Target, a DUF309 domain-containing protein from Desulfovibrio subterraneus: MTAAGRTAKHAHLSAPLSEAERHLLTDEGIRLWNQGAWFACHEAFEALWMAETEQHRDVYKALIQMAAAMHHAERGNNTGAARLFNRACHLLQMRTTSADAAIGIDLVPALHWLQSVVHIVNEANTTTSPPPFRLKRL

Starting design, a 77-residue minibinder: MSREEEFKRLEKLYEKLFRDRVEMFLEHVSGQVGDLKVQGASEEEIREFLEKQLKELIEMIENYERLREELRRRYSQ

Folding the sequences together gives this model.
Amino acid sequence: MTAAGRTAKHAHLSAPLSEAERHLLTDEGIRLWNQGAWFACHEAFEALWMAETEQHRDVYKALIQMAAAMHHAERGNNTGAARLFNRACHLLQMRTTSADAAIGIDLVPALHWLQSVVHIVNEANTTTSPPPFRLKRL
Amino acid sequence: MSREEEFKRLEKLYEKLFRDRVEMFLEHVSGQVGDLKVQGASEEEIREFLEKQLKELIEMIENYERLREELRRRYSQ
């Protein structure tokens, strides 16, 4: 069965976001991540993901997966969290060099954080929590 | 922008996005039912598909209501 949900080409919005709306949601996503509000953070980046047509969808997908991974880790689902951290890390590694400027988020430290988290979750017992990390505007 | 203005803009934006998401979901479901009929799916198979889609729609609505409540809570203080 093909998962037609969040990864399908039909997950795009019918109308694009304005630059002001995109800026507002980006600020919201950063704030929510930094507050540890993982569900709402996921929703803000998912809205940006739905609005993005091509080049940076995978970056927003990585941010969505980071939020989902933190949600799972907080609930003790370390296997689910580890899978999502690994996926997010791969997506950020593969991003274009212009991605950070285009979306307005400093992703270099986010990638470094993900690499350390992936290393920890792949070697640690099931009780190890990811270290704290704050997102910043570029 | 004031916190009150920010709240109102986010609230309207999330509502707009949710409405669009539901419309796209329903269009997708309608198309998939058409495909299933062309493929010769039984009435039972179509019903099972629709039941799964209804559960997904209910979850989407519940998630939106939760998001709206969390937004209101954050901006009420």

The target's site has a helical part, with nonpolar L24, L25, L32, F39 and M50 set among charged E21, E28, R31, E43 and E46, and a loop part that includes H10 and H12 through L17. The binder faces it with two helices. All structures and binding effects here are computed, and none has been tested experimentally. Each candidate is built on the baseline, the best design so far, and compared with it.

## Candidate 1

Does D20->L make the binder weaker?

Prediction: Not weaker; much stronger, in fact. The aspartate in the binder's first helix hydrogen-bonds to target S14. Leucine gives that up and rests against target L13, while binder Y14 trades its contact with target L25 for a hydrogen bond to target E28. Covering a nonpolar patch of the loop probably pays better than holding a charge beside it. D20->L enters the baseline.

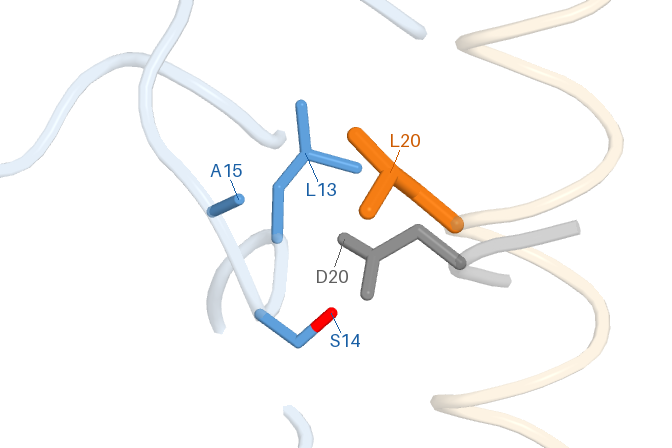
D20->L near target L13, S14 and A15, with the old side chain gray, the new one orange and target residues blue. Throughout, dashed lines are the polar contacts of just the one model drawn; the text goes by what most predictions agree on, which may be fewer bonds.

## Candidate 2

Where does M24->A belong: stronger binder, weaker binder or no change?

Prediction: Stronger binder. Methionine reaches target M50, whereas alanine only grazes target H10, H12, L13 and S14. Binder L20, however, gains a backbone hydrogen bond with target S14, so the smaller side chain may let the loop settle closer. M24->A is carried forward.

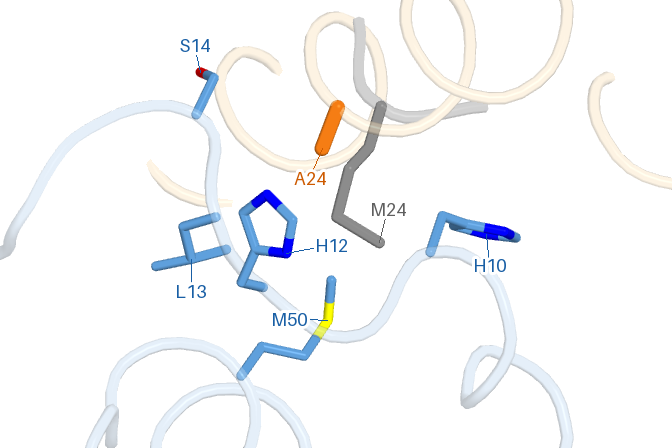
M24->A with target H10, H12, L13, S14 and M50.

## Candidate 3

Might L13->K/R21->Q bind more poorly?

Prediction: Yes, far more poorly, and in a different pose. In the baseline, binder L13 lies against target E21, L24 and L25, and binder R21 forms salt bridges with target E43 and E46. Now the new lysine takes over those glutamates, and the glutamine moves to target E28 and L32. Relocating the positive charge may pull the helix out of place, though neither substitution is tested alone.

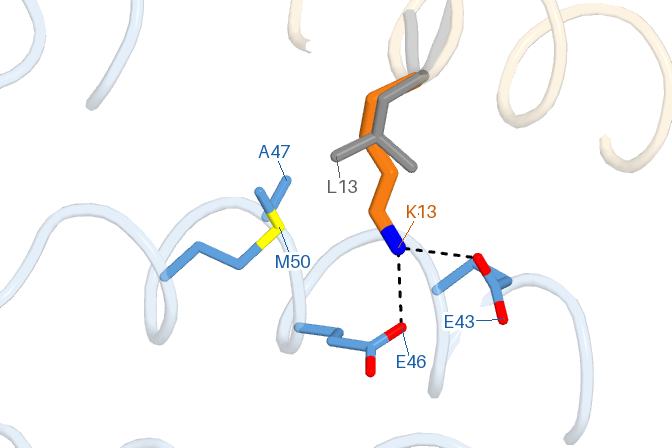
L13->K with target E43, E46, A47 and M50, the old binder laid onto the new pose.

## Candidate 4

Should L10->E/R66->L bind worse than the baseline?

Prediction: Yes, much worse, and the binder cannot be placed reliably. In the baseline, binder L10 covers target L24 and E28, and R66, in the binder's second helix, leans on target F39. A glutamate beside target E28 could be repelled, but there are no trustworthy new contacts to show which substitution is responsible.

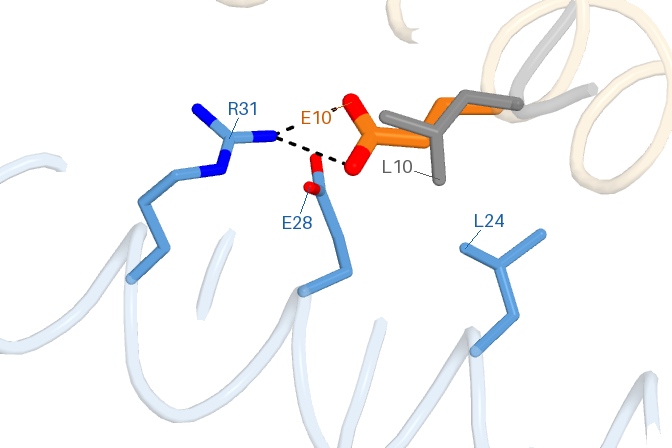
L10->E with target L24, E28 and R31.

## Candidate 5

Does H28->F weaken binding?

Prediction: Not weaker, just equivalent. The binder's histidine touches target H10; phenylalanine keeps that contact and adds target T7. Either ring seems acceptable here, and the extra contact brings no clear benefit. The baseline keeps histidine.

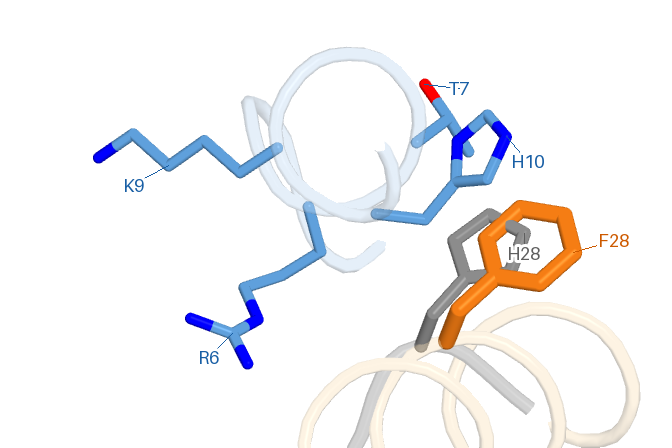
H28->F with target R6, T7, K9 and H10.

## Candidate 6

Is E59->N stronger, weaker or unchanged?

Prediction: Unchanged, or nearly so. This glutamate in the binder's second helix has no lasting partner on the target, and asparagine merely brushes target T2 and A4. So peripheral a charge probably matters little, and the baseline stays.

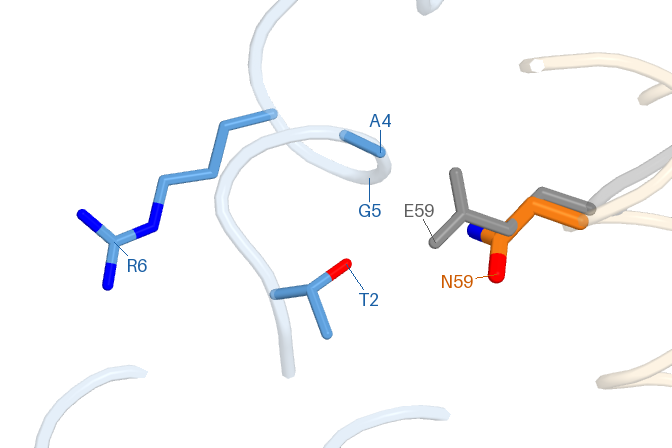
E59->N with target T2, A4, G5 and R6.

## Candidate 7

Might we expect poorer binding from K16->R/L20->Y?

Prediction: Yes, much poorer. Arginine keeps the lysine's salt bridge to target E21 and adds a hydrogen bond to the backbone of target P16. Tyrosine lies against target A15 and P16, losing leucine's contact with target L13 and the backbone hydrogen bond with target S14. Binder Y14 also releases target E28. The ring may be too bulky for the leucine's niche, although this pair cannot separate the two effects.

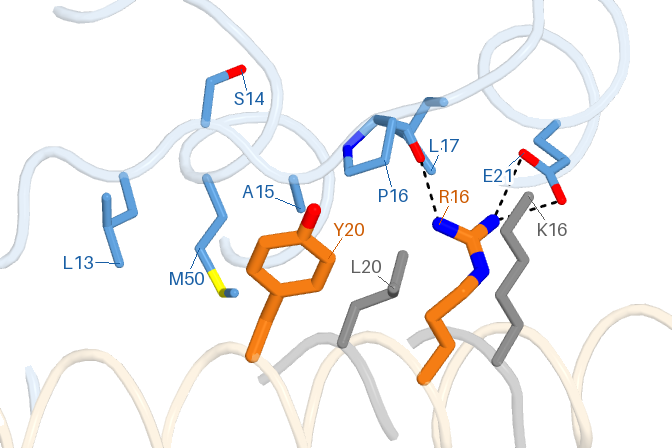
K16->R/L20->Y with target L13 through L17, E21 and M50.

## Candidate 8

Would L10->F fall below the baseline in binding?

Prediction: Yes, far below. Phenylalanine touches the same target residues as leucine, L24 and E28, but binder E6 loses its salt bridge to target R31 and binder R74 leaves target L32. A new salt bridge from binder E56 to target K9 does not compensate. The larger ring plausibly props this end of the interface apart, showing that nonpolar character alone is not enough.

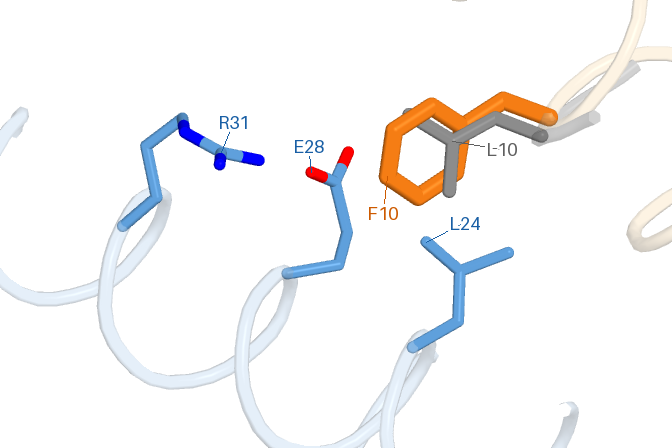
L10->F with target L24, E28 and R31.

## Candidate 9

Is the binder any weaker with E56->R?

Prediction: No, about equivalent. Neither side chain keeps a consistent hold on the target from this spot in the binder's second helix, which likely explains why even a charge reversal passes unnoticed. The substitution is not kept.

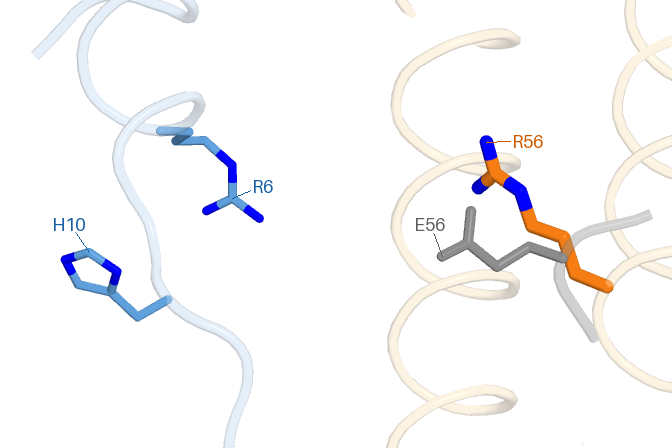
E56->R with target R6 and H10.

## Candidate 10

Which bin suits K16->R/E27->K: stronger, weaker or no change?

Prediction: No change. Arginine, like lysine, lies along target E21 and forms a salt bridge with it, while binder position 27 stays clear of the target before and after. New contacts from binder F25 and H28 to target R6, A8 and K9 bring no evident gain, so the baseline stands. Arginine's acceptance here suggests that tyrosine was the greater problem in candidate 7.

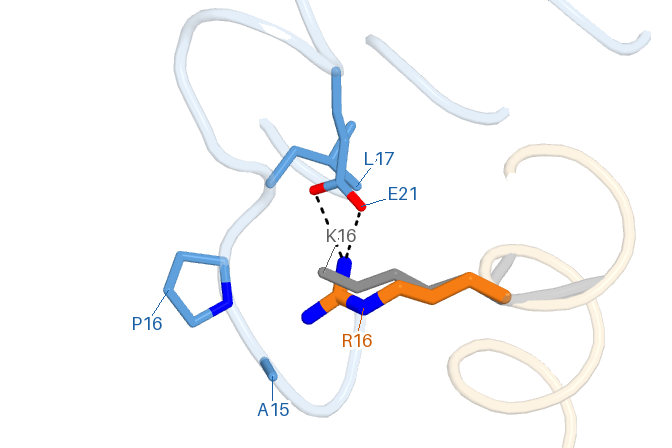
K16->R with target A15, P16, L17 and E21.

## Candidate 11

Could R21->F be a poorer binder?

Prediction: Yes, poorer by a wide margin. Phenylalanine keeps arginine's contact with target M50 and adds target M1 and A47, but cannot form salt bridges with target E43 and E46. The pose shifts, and binder L20 loses its backbone hydrogen bond with target S14. Added nonpolar contact apparently cannot replace a positive charge beside these glutamates.

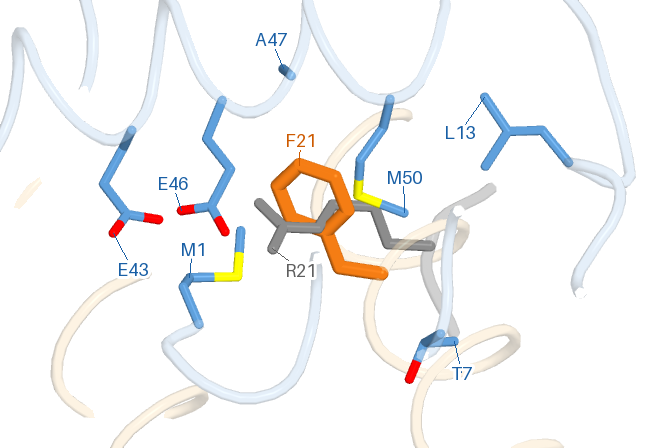
R21->F with target M1, T7, L13, E43, E46, A47 and M50.

## Candidate 12

Should we expect L10->E/R21->A to bind worse than the baseline?

Prediction: Yes, far worse, with no dependable binding arrangement. The binder loses both the leucine that covers target L24 and E28 and the arginine that pairs with target E43 and E46. Both positions have proved sensitive to single substitutions, so either loss could contribute.

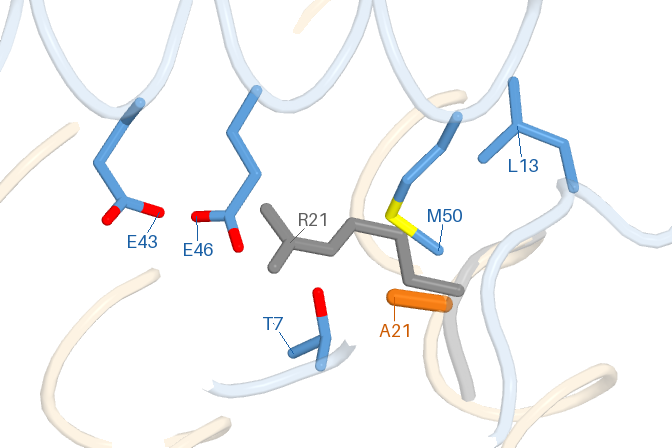
R21->A with target T7, L13, E43, E46 and M50, the variant laid onto the earlier design's pose.

## Candidate 13

Does Y14->K/R66->W give a weaker binder?

Prediction: Yes, a much weaker one, docked differently. Lysine replaces tyrosine's hydrogen bond to target E28 with a salt bridge and also touches target L25. Tryptophan sits against target R31, whereas arginine lay on target F39. A new salt bridge evidently need not offset a rearranged interface; which substitution drives the move is unresolved.

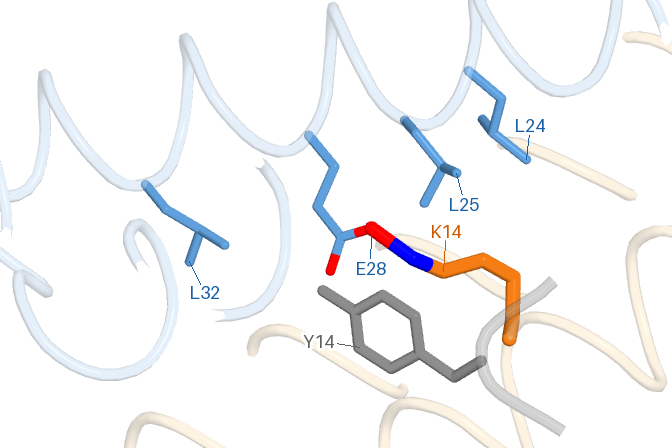
Y14->K with target L24, L25, E28 and L32.

## Candidate 14

How would you sort R9->W: stronger, weaker or no change?

Prediction: Much weaker. The binder's arginine only skims target L24. Tryptophan spreads over target L17, E21, L24 and L25 and hydrogen-bonds to that E21, but the binder adopts another pose. The ring may compete for the patch that binder L13 normally covers, improving its own contacts at the expense of the whole.

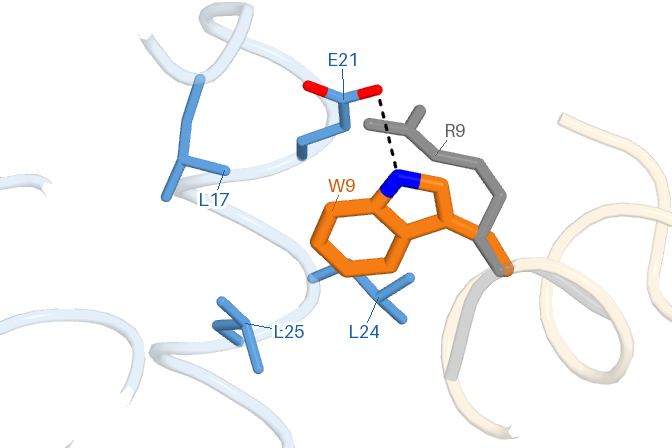
R9->W with target L17, E21, L24 and L25, the old binder laid onto the new pose.

## Candidate 15

Might L17->I/R21->K bind less well?

Prediction: No; it should bind better. Isoleucine retains leucine's contacts with target L25 and A47 but lets go of target L17. Lysine preserves the salt bridges to target E43 and E46 and the contact with target M50. Binder L20 adds a backbone-to-backbone hydrogen bond with target S14, and binder A24 settles against that serine. The same chemistry in slightly different shapes may seat the helix more snugly. The credit belongs to the pair, and both substitutions join the baseline.

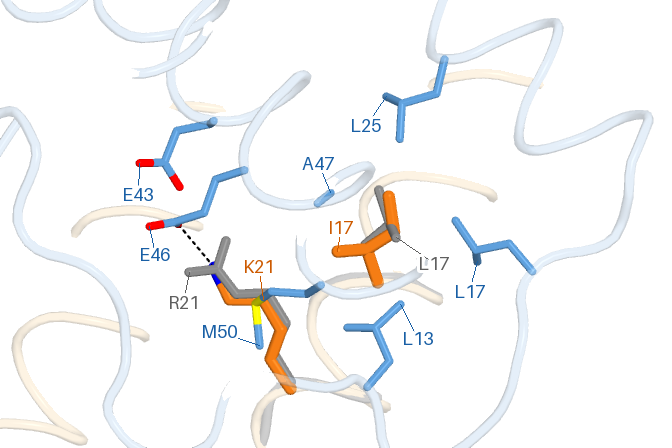
L17->I/R21->K with target L13, L17, L25, E43, E46, A47 and M50.

## Candidate 16

Is L10->K/A24->P likely to bind worse than this baseline?

Prediction: Yes, much worse. Lysine keeps leucine's contacts and forms a salt bridge with target E28, but it also approaches the positive target R31, which loses its salt bridge with binder E6. Proline touches only target S14, where alanine also met target H10 and L13. Charge repulsion and proline's tendency to distort a helix are both plausible causes.

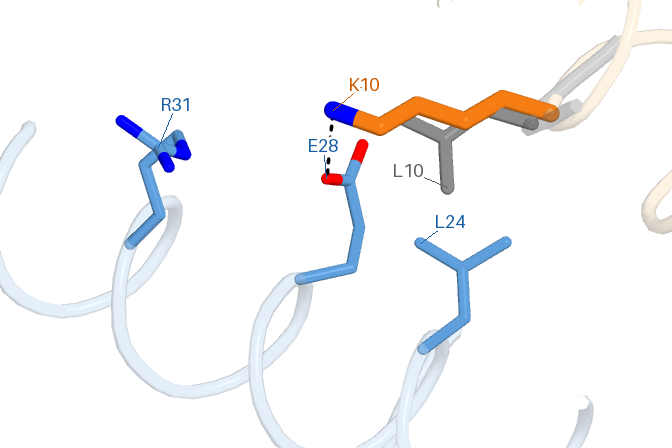
L10->K with target L24, E28 and R31.

## Candidate 17

Does K16->D make for weaker binding?

Prediction: Yes, far weaker. Lysine lies against target L17 and E21 and forms a salt bridge with the latter; aspartate holds on to neither. The pose shifts, parting binder L13, Y14 and I17 from target L24, E28 and L25, respectively. Together with arginine's acceptance, this points to a need for a long, positive side chain facing target E21.

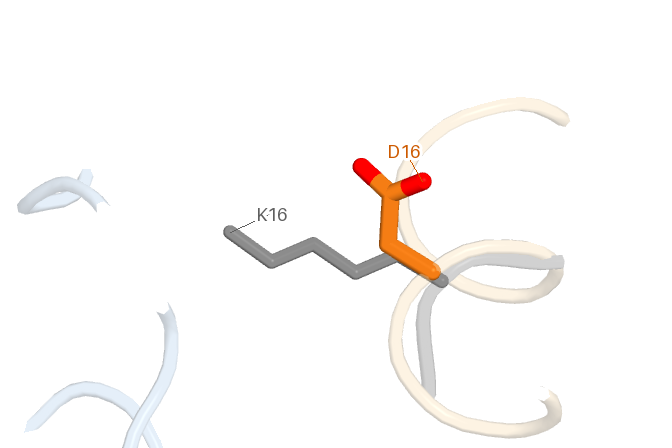
K16->D, with the old binder laid onto the new pose and no target residue close enough to be drawn.

## What the predictions favor

The best design is candidate 15, carrying L17->I/D20->L/R21->K/M24->A, and it is predicted to bind far better than the start.

Final design: MSREEEFKRLEKLYEKIFRLKVEAFLEHVSGQVGDLKVQGASEEEIREFLEKQLKELIEMIENYERLREELRRRYSQ

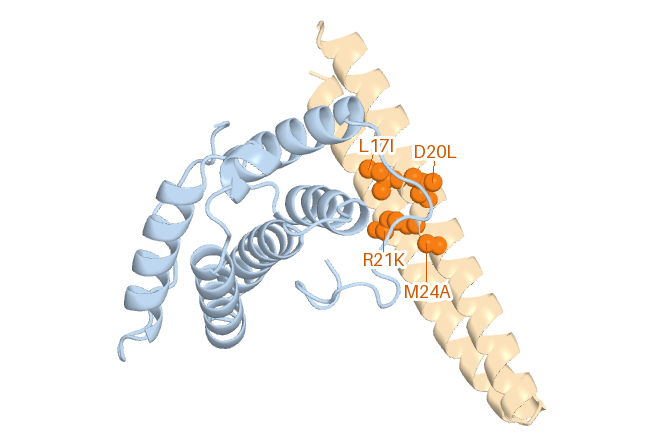
The whole final complex, with the target pale blue, the binder pale orange and side chains that differ from the start as orange spheres.

The predictions favor an aliphatic stripe along the binder's first helix, with L10, L13 and I17 covering target L24, L25 and A47. Beside the target's loop, they favor leucine at binder position 20 and a small alanine at 24, which seem to allow backbone hydrogen bonding with target S14. Long, positive side chains suit binder position 16, facing target E21, and position 21, facing target E43 and E46.

Further modeled support comes from binder E6 pairing with target R31, binder Y14 and R74 engaging target E28, binder E23 hydrogen-bonding to target S14, and binder N63, R66 and L67 resting on target F39, though none of these is tested alone. Binder positions 27, 28, 56 and 59 appear tolerant of the substitutions tried.

The predictions argue against tryptophan at binder position 9, phenylalanine at 10, and losing the positive charge at 16 or 21. With less certainty, since these come in pairs, they also disfavor charges at 10 or 13, lysine at 14, tyrosine at 20, proline at 24 and replacing arginine at 66. Above all, they favor side chains that fit the existing pose over those that gain local contacts by disturbing it.